# Substitutions in a nanobody against a ureidoglycine aminohydrolase cupin domain

The target was an alphaproteobacterial (S)-ureidoglycine aminohydrolase cupin domain-containing protein: MSTPHWPKASAVELEDWGAGSNTLAGSPRASGKVLAQNPDGSSECGLWACTPGTRKVTFGADEFCHFLSGRGSYVHDDGEEIAVEADTLVFFPAGWTGISIITQTLTKAFMCR

The starting nanobody was: QWQLVESGGGLVQAGGSLRLSCTASGFTLSDYSMGWYRQTAGNEREWVAFINRGGNTYYADSVKGRFTISRDNAKNTVYLQMNSLKPEDTAVYYCAATRSLIVRYNEDYYPYWGQGTPVTVSS

Backbone model:
Amino acid sequence: MSTPHWPKASAVELEDWGAGSNTLAGSPRASGKVLAQNPDGSSECGLWACTPGTRKVTFGADEFCHFLSGRGSYVHDDGEEIAVEADTLVFFPAGWTGISIITQTLTKAFMCR
Amino acid sequence: QWQLVESGGGLVQAGGSLRLSCTASGFTLSDYSMGWYRQTAGNEREWVAFINRGGNTYYADSVKGRFTISRDNAKNTVYLQMNSLKPEDTAVYYCAATRSLIVRYNEDYYPYWGQGTPVTVSS
């Protein structure tokens, strides 16, 4: 057996995940890759990127994020604003709902359960 | 070339039932989790149901107890059984596929989408 690993996250080729009907402004497009999953499917990790724009977002699972590059903010429905840039960490609990505002293509590594 | 094709939509009276099918070609559904979404004109797609590769199922609150998602990997097909239909269930229904095992409301985790099948529920 071997331990899954990626020496450079930026070298991982991302799959086009498309634009969505949840777009509020601009023309944001997501891309990403599911990198690893535990056998029973209760957790997974991967990479994600999204180009500038504003989207409605809902986190359906707890998601721990390490933002790798770019700039934006996440605004919860209750008004809380979280600015994100390279090296920002955020834990989004399941049910977190709001908008994302991306001003420079945002990339992250994530783990969710 | 891969494809997801929905079928089984149509016109039905309130209280009735429909079974939607989504058949994949060009890839093996057992490697994917599947979701159903629906969309009315001028609105974003609304998540309806999700079944992961392991068979765990999840539903939006608006359809719990009325809709059932299931899969038949041998037929490369996922189903949405819709019972006790209401006029507010009227929409175009889409199936979508993802490598993710975790339920996803956000469309951007689904790289693969079908063309949609219209469902109209009359009063």
């Amino acid at each position: 057996m071997s331990t899954p690993h990626w020496p450079k996250a930026s070298a991982v080729e991302l799959e086009d995940w498309g634009a969505g009907s949840n777009t509020l402004a601009g023309s944001p497009r997501a891309s990403g890759k599911v990198l690893a999953q535990n056998p029973d499917g209760s957790s997974e990790c991967g990479l994600w990127a999204c180009t500038p724009g504003t989207r409605k977002v809902t986190f359906g699972a707890d998601e721990f994020c390490h933002f790798l590059s770019g700039r934006g903010s996440y605004v919860h429905d209750d008004g809380e604003e979280i600015a994100v840039e390279a090296d920002t960490l955020v834990f989004f609990p399941a049910g977190w709902t709001g908008i994302s505002i991306i001003t420079q293509t945002l990339t992250k590594a994530f783990m969710c359960r | 070339q891969w494809q997801l094709v929905e079928s089984g939509g149509g016109l039905v009276q309130a209280g009735g039932s429909l079974r939607l099918s989504c058949t994949a070609s060009g890839f093996t559904l057992s490697d994917y989790s599947m979701g159903w979404y629906r969309q009315t004109a001028g609105n974003e797609r609304e998540w309806v149901a999700f079944i992961n590769r392991g068979g765990n199922t999840y539903y939006a609150d608006s359809v719990k107890g009325r809709f059932t998602i299931s899969r038949d990997n041998a037929k490369n097909t996922v189903y949405l059984q819709m019972n006790s239909l209401k006029p507010e269930d009227t929409a175009v229904y889409y199936c979508a596929a993802t490598r993710s095992l975790i339920v996803r409301y956000n469309e951007d985790y689904y790289p693969y989408w079908g063309q949609g099948t219209p469902v109209t529920v009359s009063s």

The site spanned several target strands, carrying W17, Q37, E44, R55 and T58, and neighbouring loops at S21, G41 and G60. The binder engaged it mostly through CDR3, home to every substitution below. Numbering is sequential along each chain and follows no antibody scheme.

All structures and binding effects here were computed, not measured. Each round modified the template, meaning the best design so far, and was judged against it.

## Round 1: Y105->G and D108->Y

For Y105->G with D108->Y, predicted binding deteriorated relative to the template. Binder Y105 had rested against target T58 and G60, while D108 had formed a salt bridge with target R55 and a hydrogen bond with W48. The variant could not be placed reliably. Losing either the ring or the charge may have hurt, and both substitutions were dropped.

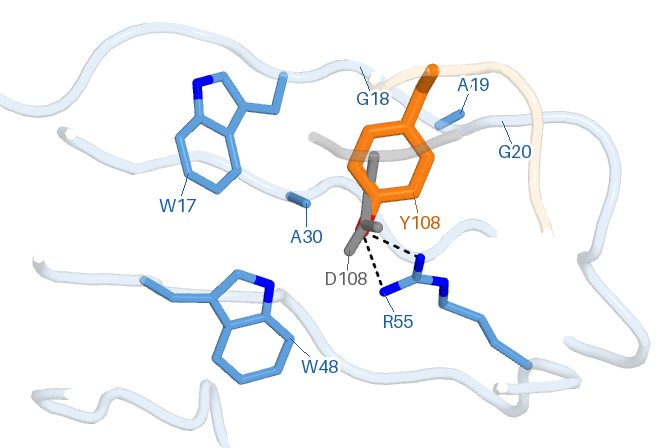
D108->Y, with the old side chain gray, the new one orange, and target residues including A30, W48 and R55 blue. In every panel, a dashed line is a polar contact in that particular model; the text goes by what most predictions agree on, which may be fewer bonds.

## Round 2: R104->Q and Y109->L

With R104->Q and Y109->L, the binder's modelled hold loosened, so the template stayed. R104 had paired with the target's acidic E44 and E63, and Y109 had touched target W17 and F110 while hydrogen-bonding to E63. No dependable pose emerged, leaving the missing charge and the missing aromatic ring as possible causes.

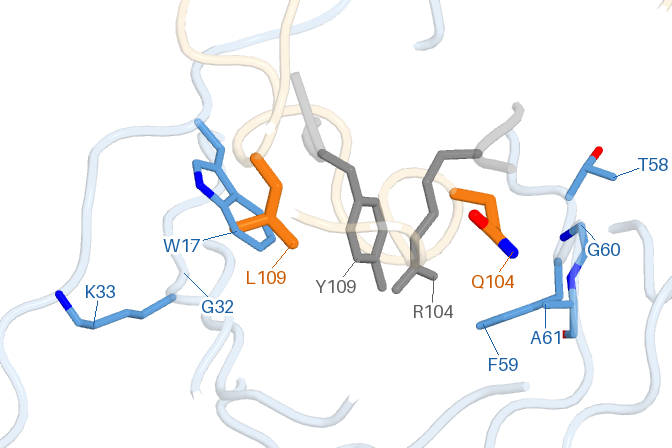
R104->Q and Y109->L, laid onto the template's pose near target W17, T58 and F59.

## Round 3: N106->I and P111->V

The binding outlook for N106->I with P111->V was likely negative, and neither was kept. Binder N106 had hydrogen-bonded to the backbone of target T58, and P111 had leaned on target W17. An isoleucine side chain cannot make hydrogen bonds, but the variant's position was uncertain and either change could have been responsible.

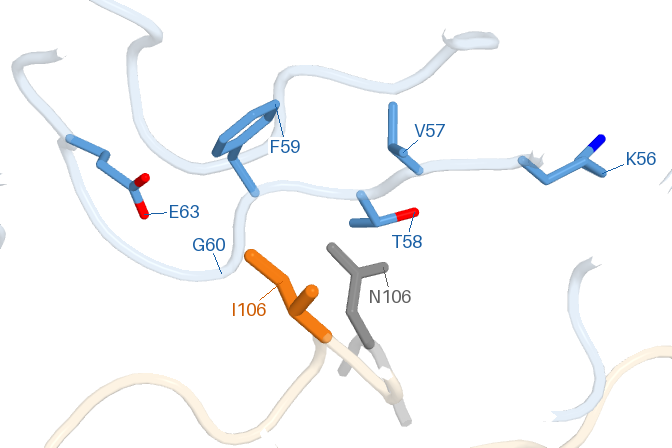
N106->I beside target V57, T58 and F59.

## Round 4: Y105->I

Next to the template, the Y105->I variant was predicted to bind far better. Isoleucine met target T58 and G60, just as tyrosine had. Its neighbours gained contacts, however: binder V103 with target G60, and N106 with target V57 and T58. A more compact hydrophobic side chain probably let the loop settle closer. This variant became the template.

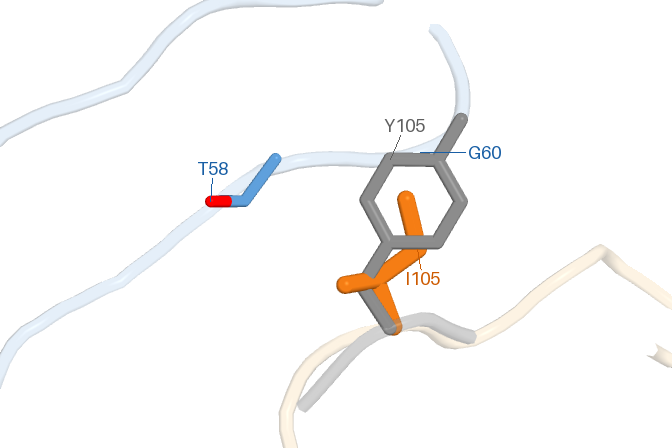
Y105->I beside target T58 and G60.

## Round 5: R104->Q and I105->T

Modelling R104->Q with I105->T suggested far poorer binding, and the pair was discarded. It removed the charge facing target E44 and E63 and put a smaller, polar residue by T58 and G60. Without a trustworthy pose, the new contacts were unknown, as was each substitution's share of the loss.

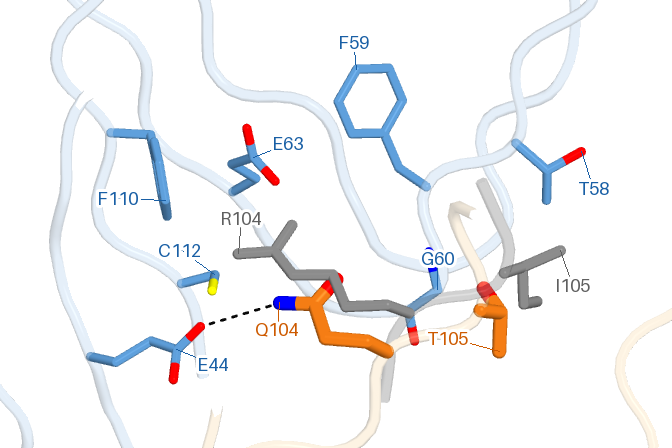
R104->Q and I105->T near target E44, T58, G60 and E63.

## Round 6: N106->D

Introducing N106->D left predicted binding about steady. Aspartate, close to asparagine in shape, preserved the contacts with target V57 and T58, including the hydrogen bond to the T58 backbone. The template kept N106.

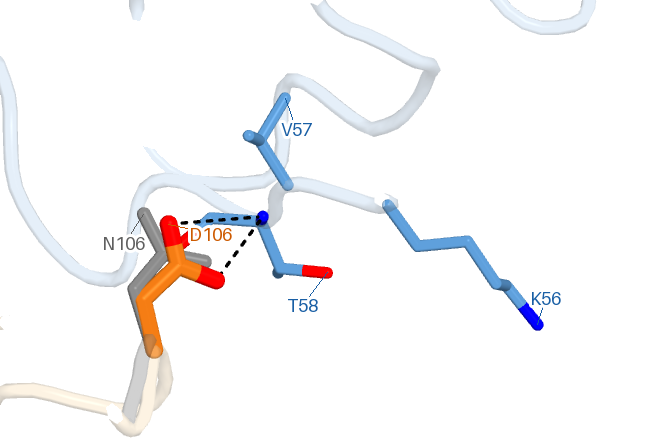
N106->D beside target K56, V57 and T58.

## Round 7: L101->T

For L101->T, computed binding improved over the template. Leucine had touched target Q37 and G41 and made a backbone hydrogen bond to target E44. Threonine gave up Q37, kept the rest and added a hydrogen bond to the G41 backbone, which may have helped in this setting. Although binder framework R45 lost its packing against target S21, T101 was carried forward.

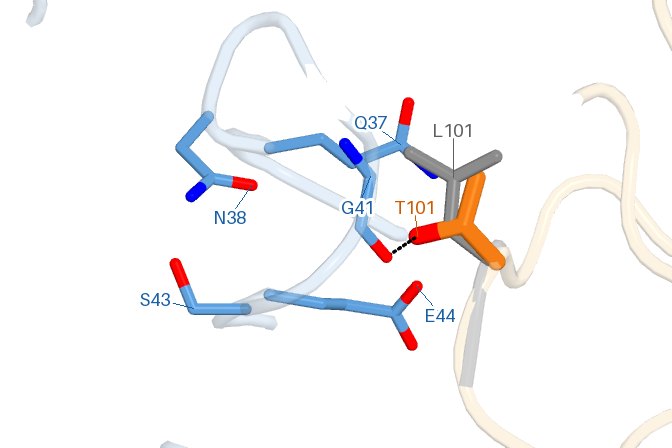
L101->T near target Q37, G41 and E44.

## Round 8: N106->W

With N106->W, the predicted hold loosened sharply. Tryptophan still touched target V57 and also reached W48, but the hydrogen bond to the T58 backbone disappeared. Bulk was apparently a poor exchange for a small polar group here, and the template stood.

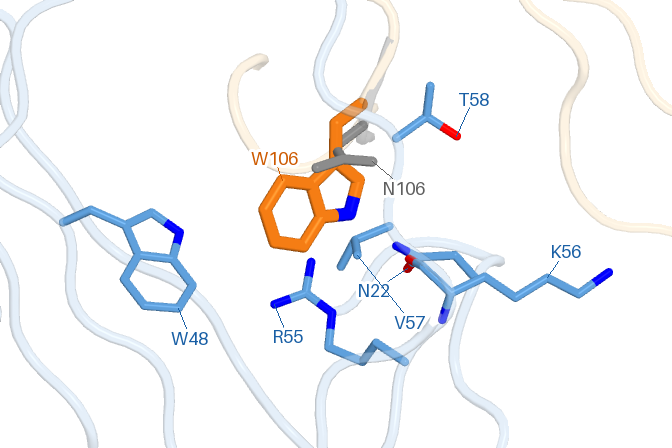
N106->W among target W48, V57 and T58.

## Round 9: S100->L and N106->D

The binding outlook for S100->L with N106->D was likely positive, and both entered the template. Serine had hydrogen-bonded to target E44, whereas leucine nestled among target W17, V34, E44 and F110. D106 kept asparagine's contacts. Since N106->D alone had been neutral earlier, filling this largely hydrophobic pocket was the likelier source of the gain.

Nearby, binder I102 gained a backbone hydrogen bond to target E44. Binder T101 and D108 lost their hydrogen bonds to target G41 and W48, respectively, and R104 lost its salt bridge with target E63.

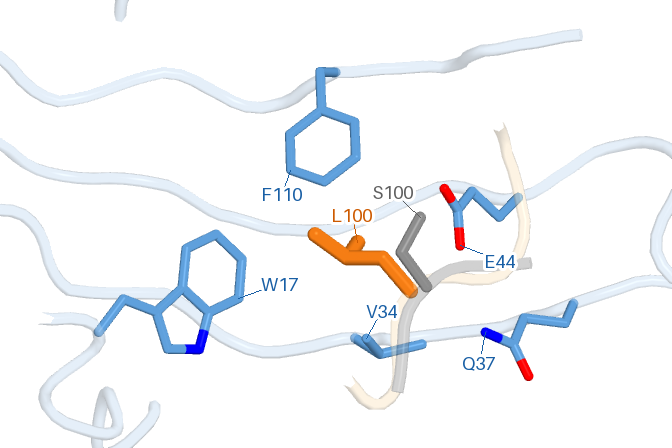
S100->L among target W17, V34, E44 and F110.

## Round 10: R99->T and E107->T

Next to the template, the variant with R99->T and E107->T was expected to bind about equally well, and it was not adopted. Position 99 kept its backbone hydrogen bond to target Q37. T107 lost glutamate's packing against target G20 and S21 but still hydrogen-bonded to S21, and now to N22, perhaps offsetting the loss.

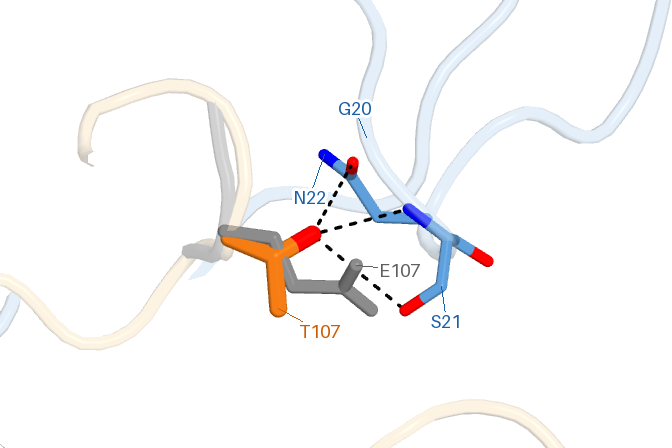
E107->T beside target G20, S21 and N22.

## Round 11: R99->L and E107->L

Modelling R99->L with E107->L suggested much poorer binding, and both were rejected. The backbone bond from position 99 to target Q37 again survived. L107 lay against target G20 and S21 but lacked the hydrogen bonds that glutamate and threonine had made. That loss was the most plausible cause, although E107->L was not tested alone.

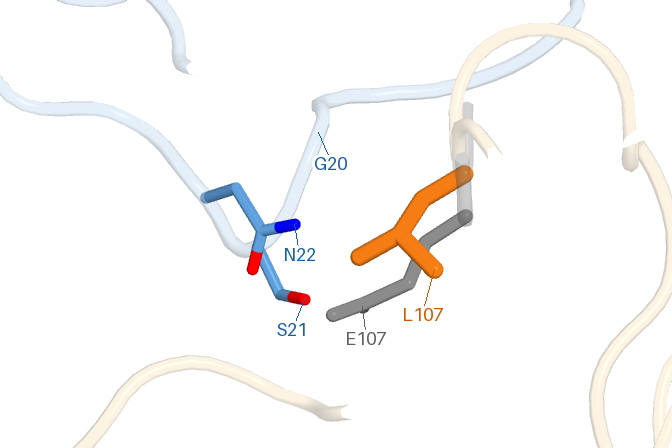
E107->L beside target G20, S21 and N22.

## Round 12: R104->H

Introducing R104->H gave looser predicted binding. The salt bridge with target E44 gave way to a hydrogen bond. Histidine is shorter than arginine and mostly uncharged, so it probably complemented this acidic spot less well. R104 stayed.

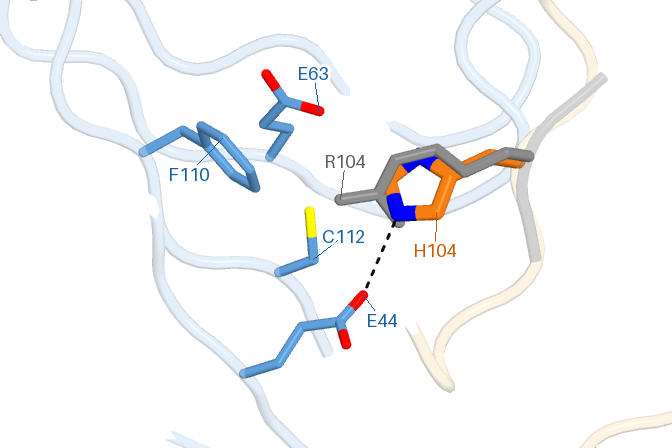
R104->H near target E44, E63, F110 and C112.

## Round 13: L100->M and Y109->F

For L100->M with Y109->F, predicted binding deteriorated, leaving the template unchanged. Methionine kept leucine's contacts except target V34, while F109 stayed on target W17 and added W48. Binder R104 also switched its salt bridge from target E44 to E63. A poorer pocket fit or that switch could have mattered, but the two substitutions' effects were inseparable.

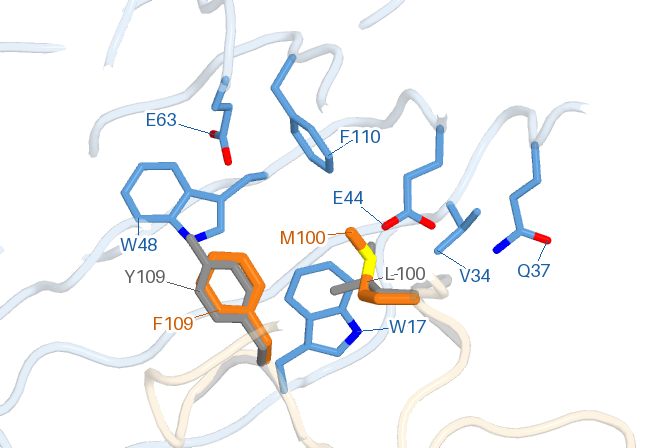
L100->M and Y109->F among target W17, V34, W48 and F110.

## Round 14: T101->A

With T101->A, the modelled hold was essentially unchanged. Alanine no longer pressed against target Q37 and E44, but retained the G41 contact and the backbone hydrogen bond to target E44. The side chain seemed to matter little in this template, which kept T101.

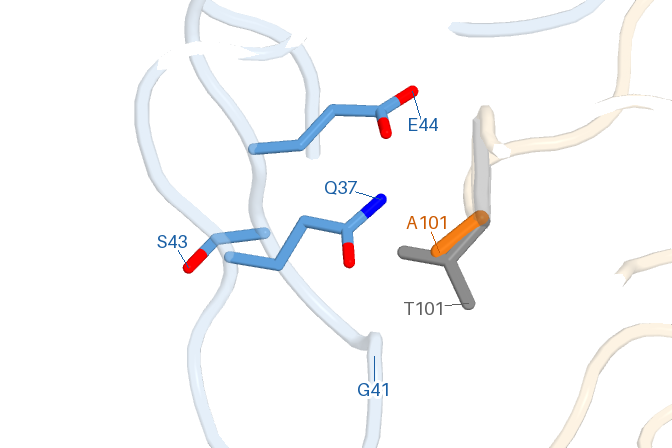
T101->A near target Q37, G41 and E44.

## Round 15: T101->L

The binding outlook for T101->L, a return to the starting residue, was likely neutral, so T101 remained. Leucine touched target Q37 and G41 and preserved the backbone bond to target E44. Threonine's earlier advantage may have faded when its hydrogen bond to G41 was lost in round 9. A substitution's value can shift as its neighbours change.

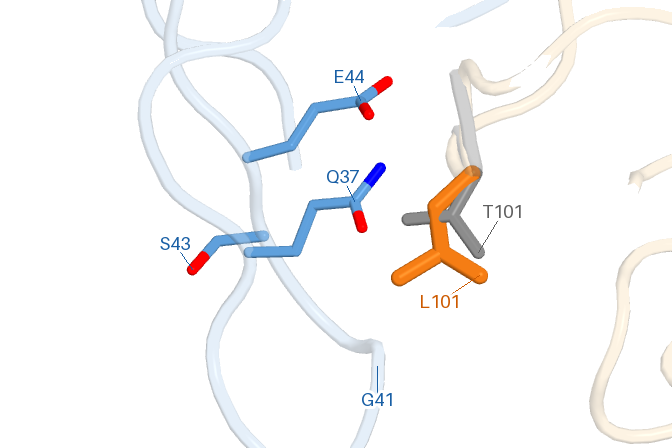
T101->L near target Q37, G41 and E44.

## Round 16: Y110->F

The Y110->F variant was predicted to bind about as well as the template. Either ring only grazed target W17, so the hydroxyl presumably contributed little. The binder kept Y110.

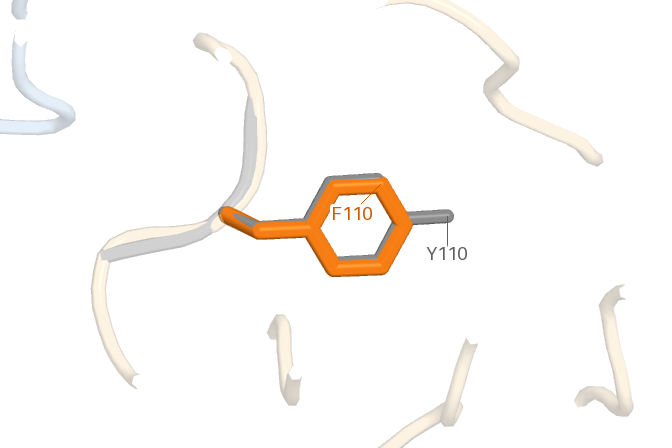
Y110->F, with no target residue close enough to be drawn.

## What this target wants from a binder

The best design came from round 9 and carried S100->L, L101->T, Y105->I and N106->D. It had a confidently modelled interface and was predicted to bind far better than the start.

Its sequence was: QWQLVESGGGLVQAGGSLRLSCTASGFTLSDYSMGWYRQTAGNEREWVAFINRGGNTYYADSVKGRFTISRDNAKNTVYLQMNSLKPEDTAVYYCAATRLTIVRIDEDYYPYWGQGTPVTVSS

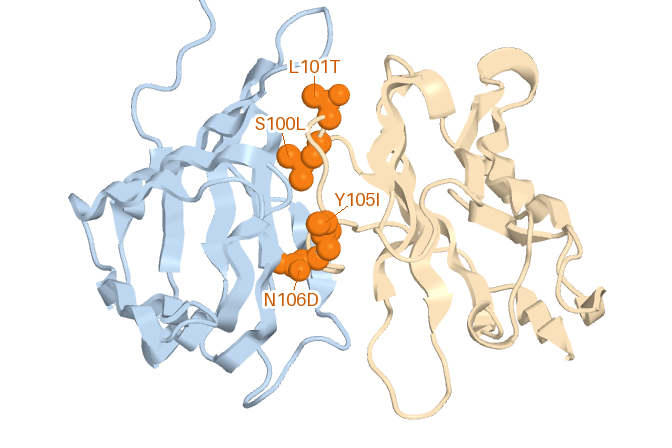
The whole final complex, with the target pale blue, the binder pale orange and the substituted side chains as orange spheres.

The predictions favored a CDR3 combining aliphatic packing with polar anchors. Leucine suited binder position 100, against target W17, V34 and F110, and isoleucine suited 105, against target T58 and G60. The preferred anchors were arginine at 104 for target E44, asparagine or aspartate at 106 for the target T58 backbone, and a hydrogen-bonding side chain at 107 for target S21. Binder D108 retained its salt bridge with target R55, and Y109 and P111 their contacts with W17, though none was tested alone.

Positions 99 and 101, which bonded through their backbones, tolerated some change, as did peripheral 110. The predictions argued against removing the charge at 104 or adding bulk at 106 and, less certainly, against a purely hydrophobic side chain at 107.